Reading a minibinder's interface with a bacterial DUF4325 protein

The starting design is a helical minibinder of 94 residues, and its target is a bacterial DUF4325 domain-containing protein. Every structure and binding effect described here comes from computation, not from measurement.

Target sequence: MNTIIISQFSNEAASKTKGLILREHIEKFLSANEECITVDFKGITRFASPFFNNSFSALALIYGFSVIRSIHLINIDEVGRMTYETSLSNAEMVSDHPEQINQINQIIENTPKKVML

Starting binder sequence: SREKEEFREKYLRALRLIFARVLLRHDEGISPLFERFNEAIERGDVEEIRRLLSDPEIWRYLRDNFDPEDDDFRNLVRLLRGIRDNPEIRELLQ

Structure prediction before any mutation:
């Protein structure tokens, strides 16, 4: 029904290019207000952040993190799930803290004596 | 102390934030070692972060795969050098 089978267009979940393809598939359902989206990772054993950054996380920045987290991931191993969760966590951190330059400069300026190179 | 814990929280938050900004824009393949680094930073695992920063492969990866003129990358390197090279920062992050 609303199931995207990764192995139909990729043998991996590690590259930006394949992440953008998955993004396009998910976005078709999201723009149509479809619910109960499932992504099936059967047969996929290679995972890296660029895939998830350019699919789930890119969409989460647009449609919201709760919407994207409602997508079911099936047949994904522990490495893949951890990569997915790390990607979303990083994107959510960036989304929640748009003024990070000021925070970094303040940390550098407020660091105890002899702390920066 | 409360001041030490506040510094640790702010430093690790800044590290997470700048690292996430840099990595979300990075569109090339990421090595398994660097994915472990990404995961350690995401969860705030200071001990694992320090261990990985002792590995020259992490520094070679940073040098070879990121733009040295990018302000976010420069700030990331400053924070990472703080952890590797500054005893006061290491003590405050325990």
């Amino acid at each position: 029904m609303n199931t995207i089978i990764i192995s139909q267009f990729s043998n991996e979940a590690a590259s930006k290019t394949k992440g953008l393809i998955l993004r396009e598939h998910i976005e078709k359902f999201l723009s149509a207000n479809e619910e109960c989206i499932t992504v099936d990772f059967k047969g996929i054993t290679r995972f890296a952040s660029p895939f998830f950054n350019n699919s789930f996380s890119a969409l989460a920045l647009i449609y919201g993190f709760s919407v994207i987290r409602s997508i079911h991931l099936i047949n994904i191993d522990e490495v893949g799930r951890m990569t997915y969760e790390t990607s979303l966590s990083n994107a959510e951190m960036v989304s929640d803290h748009p003024e990070q330059i000021n925070q970094i400069n303040q940390i550098i300026e407020n660091t105890p004596k002899k702390v920066m190179l | 102390s409360r001041e030490k814990e506040e510094f640790r929280e702010k430093y690790l938050r800044a590290l997470r934030l700048i690292f996430a900004r840099v990595l979300l824009r990075h569109d090339e393949g990421i090595s398994p070692l660097f994915e472990r680094f990404n995961e350690a930073i995401e969860r705030g695992d200071v001990e694992e972060i320090r261990r990985l920063l002792s590995d020259p492969e992490i520094w070679r990866y940073l040098r070879d795969n990121f733009d040295p003129e990018d302000d976010d990358f420069r700030n990331l390197v400053r924070l990472l050098r703080g952890i590797r090279d500054n005893p006061e920062i290491r003590e405050l992050l325990q």

The binder lays its first helix along the target, with L17, A20 and L24 against a helical patch that includes target N90, M93 and V94. Nearby, binder R16 hydrogen bonds to target S89. From the second helix, E35, N38 and E42 hydrogen bond to a polar surface formed by target S49, S89 and N90. Between these helices, the loop residue D27 makes a salt bridge with target K16, while the binder's later helices meet the target's C-terminal stretch.

Each variant is compared with the reference, meaning the best design so far.

1. Computed against the starting design, I89W is flat for binding. In the binder's sixth helix, I89 rests on target T111. The larger tryptophan finds no lasting partner, and binder L92 loses target P112 as well, which suggests that these contacts contribute little.

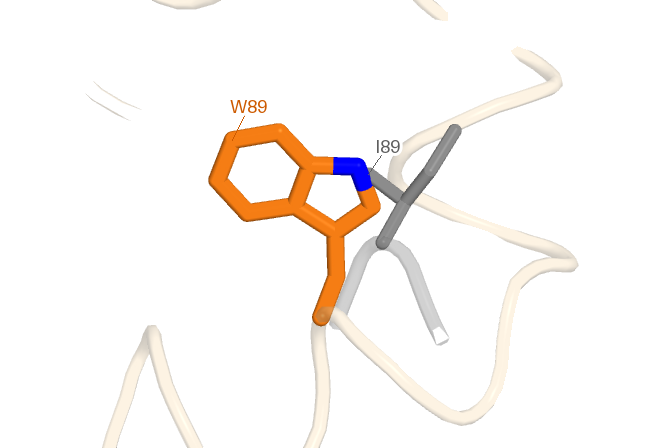
I89W, with the old binder laid onto the new pose, the old side chain gray and the new one orange; target residues are blue in close-ups, though none is near enough to appear here. The close-ups each come from a single predicted structure, whose polar contacts are dashed; the text follows the consensus of the predictions, so the two can differ.

2. The R78Y change is predicted to leave affinity about where it was. In the fifth helix, arginine lies against target I108, and tyrosine reaches both I108 and T111. Elsewhere some contacts form and others disappear, with no clear net benefit, so R78 stays.

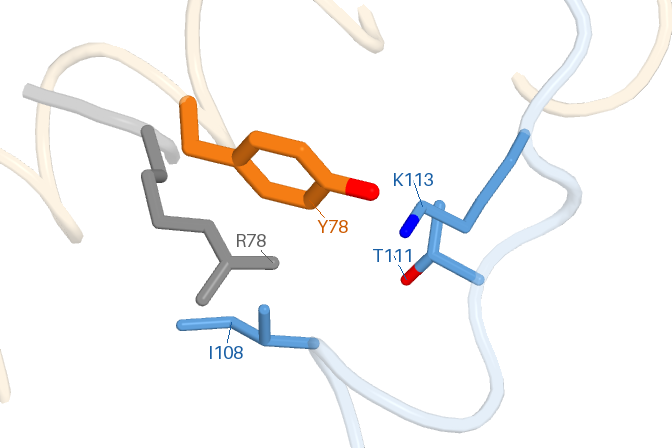
R78Y beside target I108, T111 and K113.

3. As a result of R16E, predicted affinity falls. The first-helix arginine hydrogen bonds to the side chain and backbone of target S89 and leans on M93. Glutamate is shorter, oppositely charged and unable to donate those bonds. That is a likely cause, although the variant cannot be placed reliably on the target. R16 is kept.

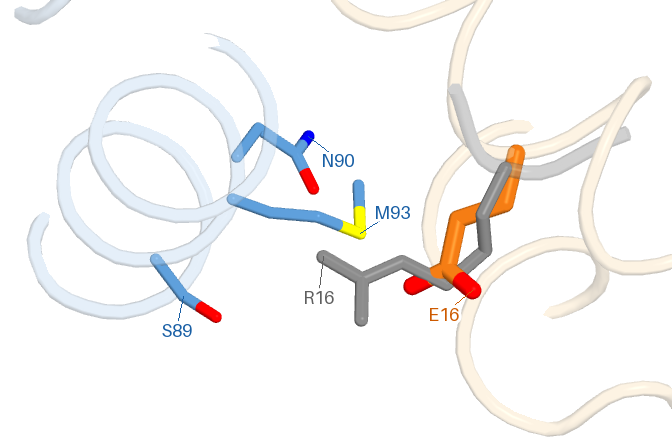
R16E with target S89, N90 and M93.

4. Modelled against the reference, K10S/D27S/E35K/D72M is strongly negative for binding. Beforehand, binder K10 touches target I107, D27 pairs with target K16, E35 hydrogen bonds to target S49, and D72 only grazes target I101. The variant has no dependable binding position. Removing the acidic groups at 27 and 35 is a plausible cause, but no change is tested alone.

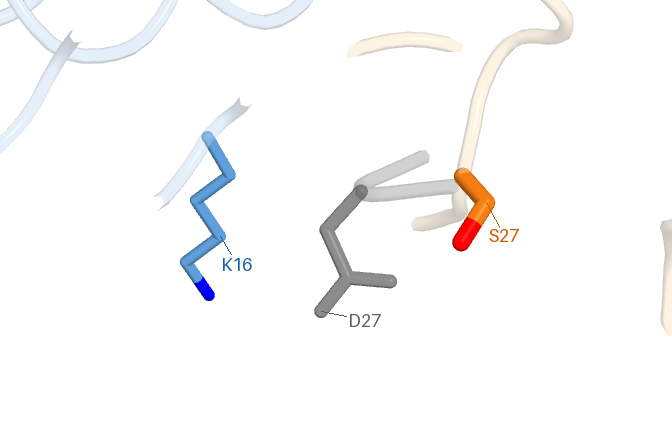
D27S and target K16, with the variant laid onto the earlier design's pose.

5. The E39Q change boosts predicted affinity. This second-helix position keeps its contact with target M82 and adds T86, while binder E88 gains a hydrogen bond to the backbone of target K114. A neutral side chain may sit more comfortably than a charged one beside methionine. This variant becomes the reference.

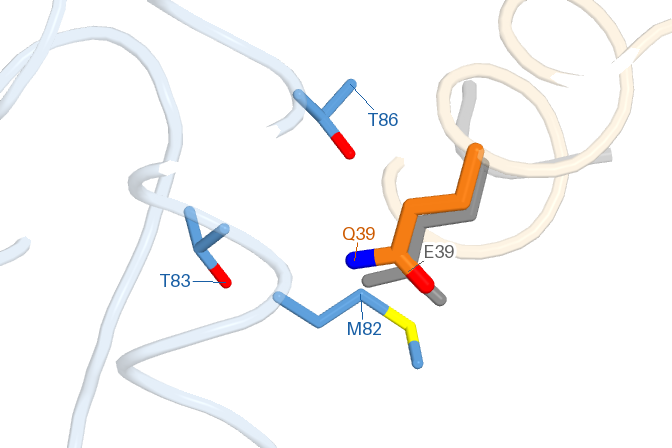
E39Q with target M82, T83 and T86.

6. With R13F, the design gains modelled affinity. In the reference, this first-helix arginine only brushes target M93, whereas phenylalanine settles against M93, H97 and Q100. Aromatic rings pair well with methionine and histidine, which probably explains the benefit, even though binder Q39 loses touch with target M82. F13 is carried forward.

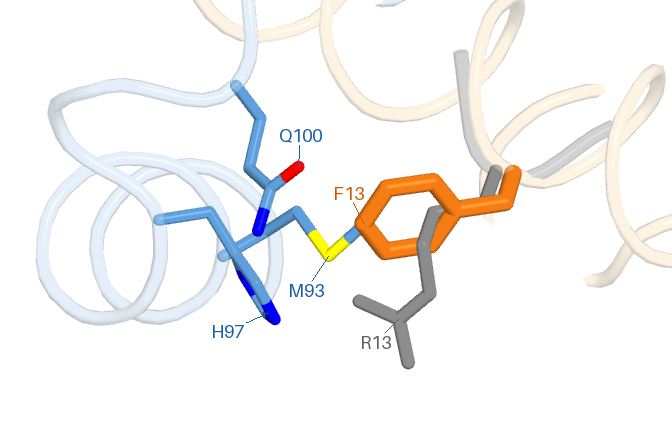
R13F with target M93, H97 and Q100.

7. Computed against the updated reference, L23V is positive for binding. Both residues hydrogen bond to target N53 through the backbone of the binder's first helix, so the contacts do not explain the improvement. V23 joins the reference.

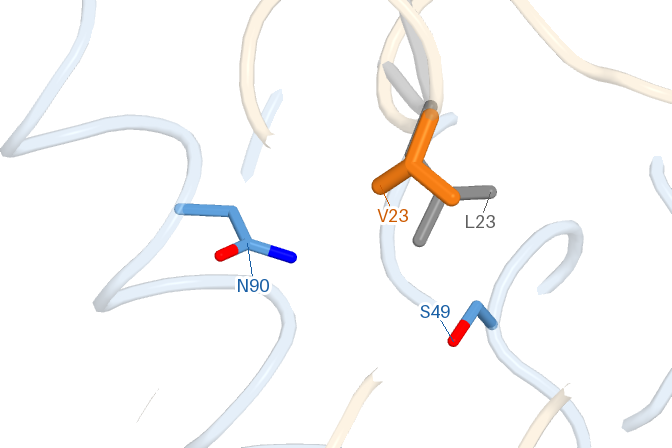
L23V near target S49 and N90.

8. The A20Y change severely compromises predicted affinity. The small first-helix alanine fits against target N90 and M93, while tyrosine meets N90 and V94. Despite some new contacts elsewhere, binder L17 loses target H97, R21 loses target V94, and V23 loses its backbone bond to target N53. The ring appears too bulky for this close approach between helices, and A20 stays.

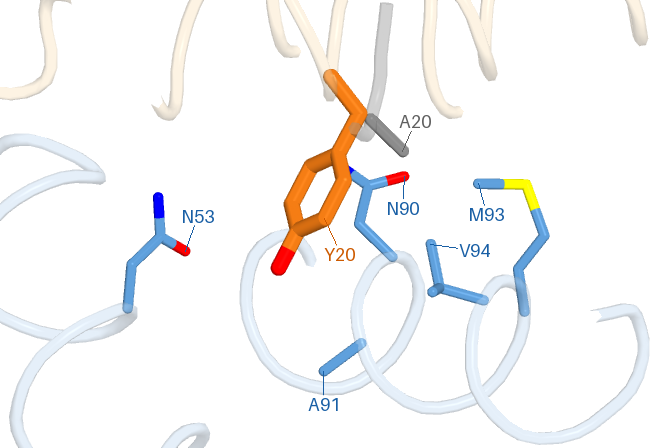
A20Y among target N53, N90, A91, M93 and V94.

9. As a result of A14L/R21K/L24F/E42N, a great deal of predicted affinity is lost. Binder L24 sits on target N90, A91 and V94, whereas phenylalanine keeps A91 and reaches N53, S57 and L61. Binder L14 spreads its contacts around target I104, K21 still meets target V94, and N42 still bonds to target S89. However, binder R16 loses its hydrogen bonds to target N90 and the S89 backbone. Extra bulk on the first helix may disturb the fit, though no single change can be blamed.

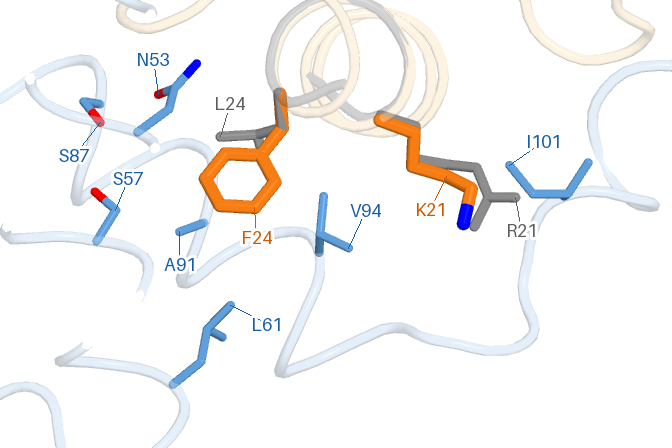
L24F and R21K with target residues including N53, S57, L61, A91 and V94.

10. In the calculation, K10E/H26Q/I30D/V77I is neutral for binding. Binder loop position 30 trades packing against target P50 for a salt bridge with R46, while Q26 rests on that proline more fully than histidine did. Binder position 10 touches target I107 with either charge, and position 77 stays off the interface. The effects may be small or may cancel, and the reference is unchanged.

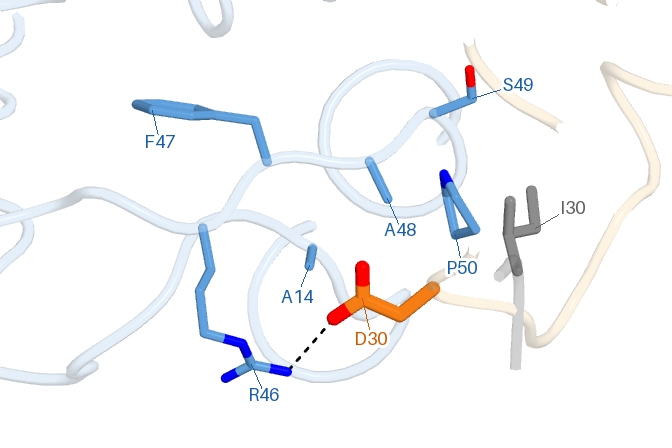
I30D with target A14, R46, F47, A48, S49 and P50.

11. Together, I30F/Q39Y/N75Y/D85F raise predicted affinity. Binder position 30 moves from target P50 to target A14 and A48, and position 39 moves from target T86 to M82. In the fifth helix, Y75 replaces a hydrogen bond to target N105 with packing against I101, I104 and N105, while position 85 has no stable partner before or after. Covering nonpolar surface with rings may help, but the credit belongs to the set, which becomes the reference.

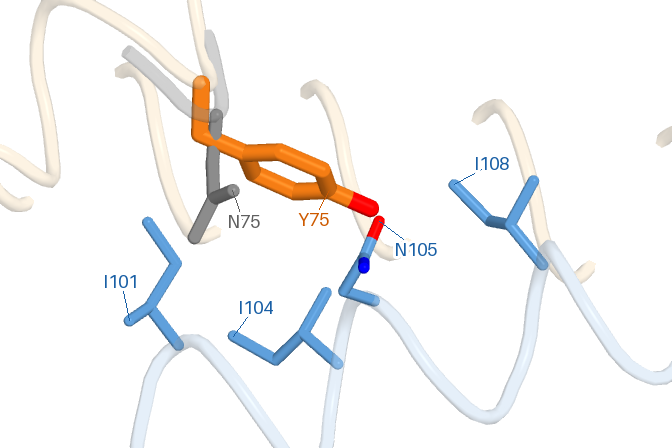
N75Y with target I101, I104, N105 and I108.

12. With the reversion Y75N, computed affinity is neither gained nor lost. Asparagine gives up the ring's contacts with target I101 and I104, but hydrogen bonds to N105 and touches I108. The previous gain therefore does not seem to depend on this tyrosine, though Y75 remains in the reference.

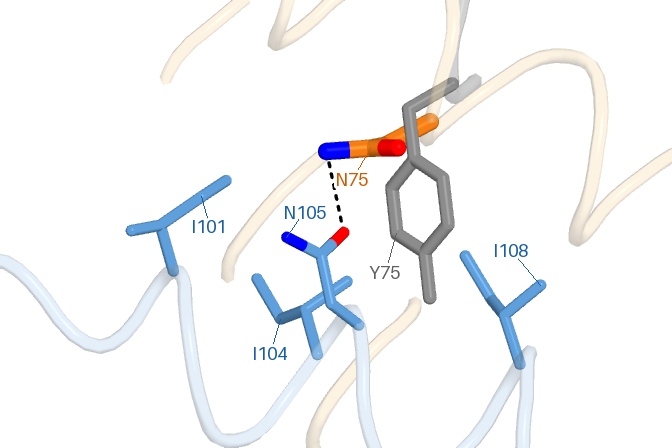
Y75N with target I101, I104, N105 and I108.

13. Modelled against the reference, K4R is flat for binding. Near the start of the first helix, lysine only skims target V115, and arginine makes no persistent contact. A swap that preserves charge at the edge of the interface probably has little to act on, and it is not kept.

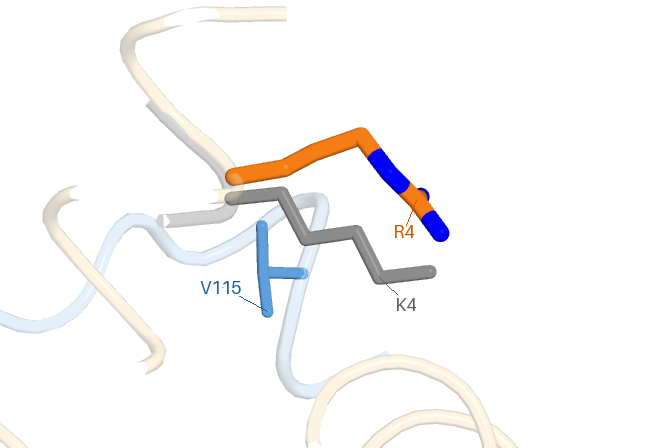
K4R near target V115.

14. The Y39Q change spares predicted affinity. Tyrosine lies against target M82, and glutamine reaches both M82 and T86. Taken with variant 5, this suggests that shedding the negative charge matters more here than adding a ring. The reference retains Y39.

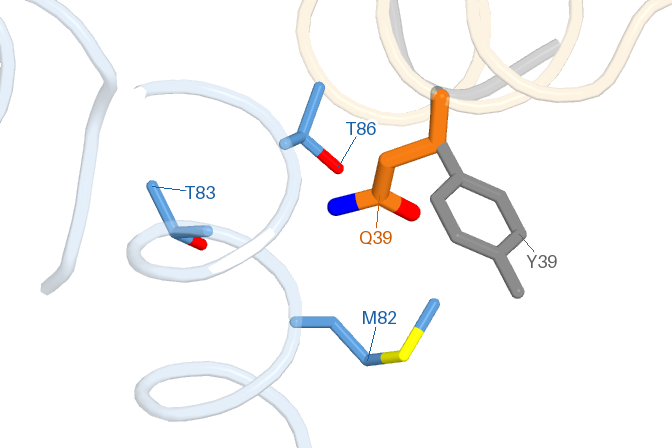
Y39Q with target M82, T83 and T86.

15. As a result of F13Y/R16Q/L17Y/L92H, expected affinity drops. Binder Q16 makes only a glancing contact with target M93 and lacks arginine's hydrogen bonds to S89 and N90. Both new tyrosines still meet target M93, but H92 loses leucine's contact with target M116, and the binder shifts on the target. The result agrees with R16E in pointing to the arginine, although the other changes may contribute.

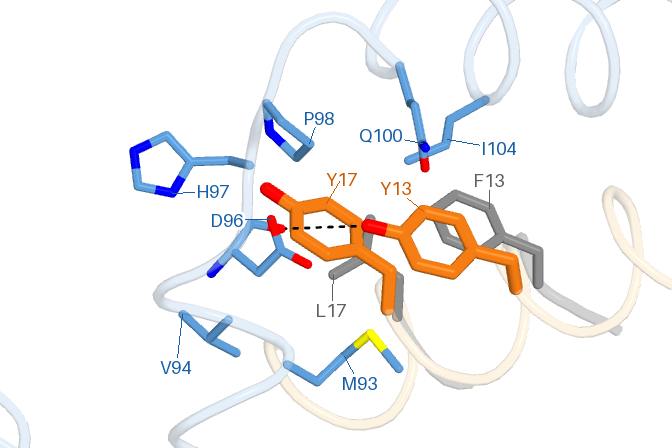
L17Y and F13Y with target residues including M93, V94, H97 and I104.

16. Computed against the reference, F30Y makes little difference to binding. The loop's ring still covers target A14 and A48, and now also touches R46. The site seems to accommodate a hydroxyl group without rewarding it, so F30 stays.

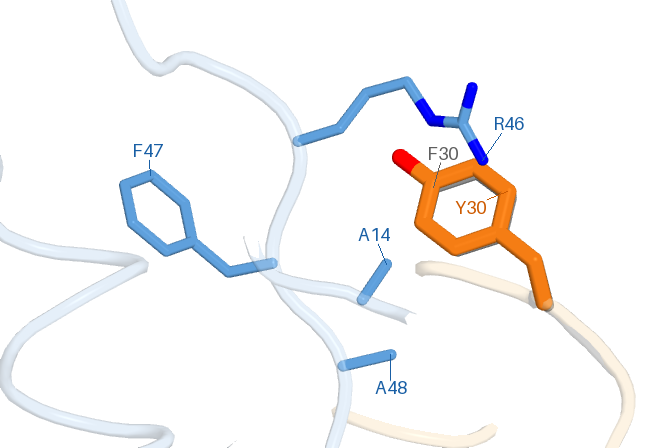
F30Y with target A14, R46, F47 and A48.

17. The E42D change leaves modelled affinity about the same. The shorter acid still reaches from the second helix to touch target T86 and hydrogen bond to S89, which may be why it is tolerated. Meanwhile, binder F30 slides from target A14 and A48 to S49 and P50. The reference keeps E42.

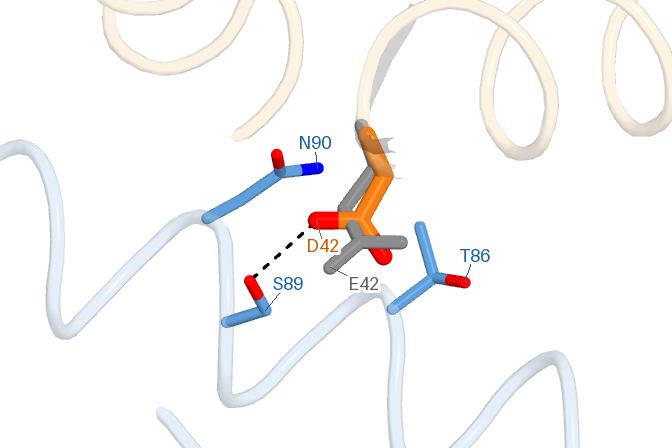
E42D with target T86, S89 and N90.

18. With Y75D, predicted affinity holds steady. Aspartate keeps the contact with target I104 but not those with I101 and N105. Since tyrosine, asparagine and aspartate fare alike, this fifth-helix position looks permissive. The reference is unchanged.

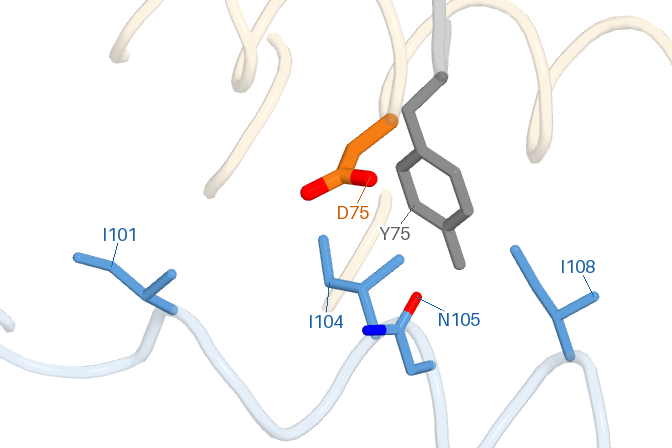
Y75D with target I101, I104, N105 and I108.

19. Modelled against the reference, I18T/R21F/E35S/Y39H is strongly negative for binding. In the reference, binder I18 touches target I101, R21 lies on target V94 and bonds to the E99 backbone, and Y39 meets target M82. Binder E35 hydrogen bonds to both the backbone and side chain of target S49. The variant's placement is too uncertain to read new contacts. As in variant 4, replacing E35 accompanies a large loss, which makes it a suspect without isolating it.

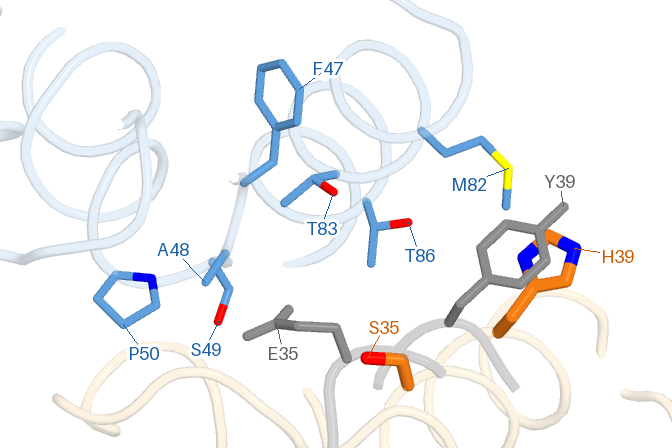
E35S and Y39H with target residues including A48, S49, M82 and T86.

The best design overall is variant 11, which differs from the start by R13F/L23V/I30F/E39Y/N75Y/D85F. It is predicted to bind far better than the starting design, and its interface is modelled with confidence.

Final binder sequence: SREKEEFREKYLFALRLIFARVVLRHDEGFSPLFERFNYAIERGDVEEIRRLLSDPEIWRYLRDNFDPEDDDFRYLVRLLRGIRFNPEIRELLQ

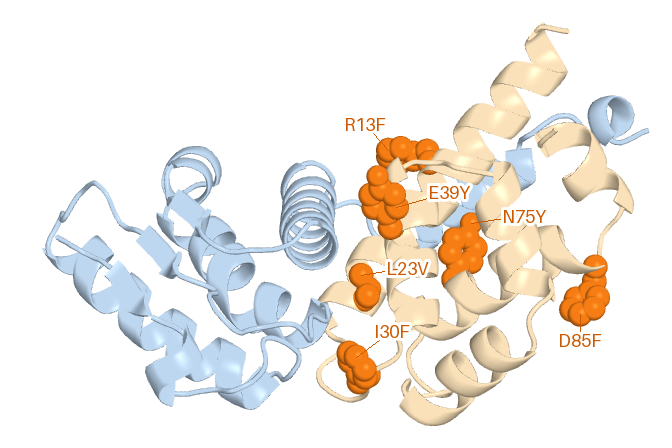
The whole final complex, with the target pale blue, the binder pale orange and the side chains that differ from the start shown as orange spheres.

For this target, the predictions favor a binder helix fitted closely against the surface from target S89 to V94. On that helix they prefer arginine at 16 to donate hydrogen bonds, phenylalanine at 13 to cover target M93 and H97, and a small residue at 20. Valine is favored over leucine at 23, for reasons the contacts do not reveal. Binder L17, R21 and L24 complete this face, while E35 bonds to target S49 and D27 pairs with target K16. These look worth preserving, although the evidence comes only from combined changes.

Around that core, the predictions favor a neutral residue at binder position 39 and accept either phenylalanine or tyrosine at 30 and either acid at 42. Positions 4, 75, 78 and 89 are indifferent to the replacements tried. What the predictions disfavor is a negative charge at 16, a bulky ring at 20, and sets of changes that crowd the first helix or strip away the hydrogen bonds of R16 or E35.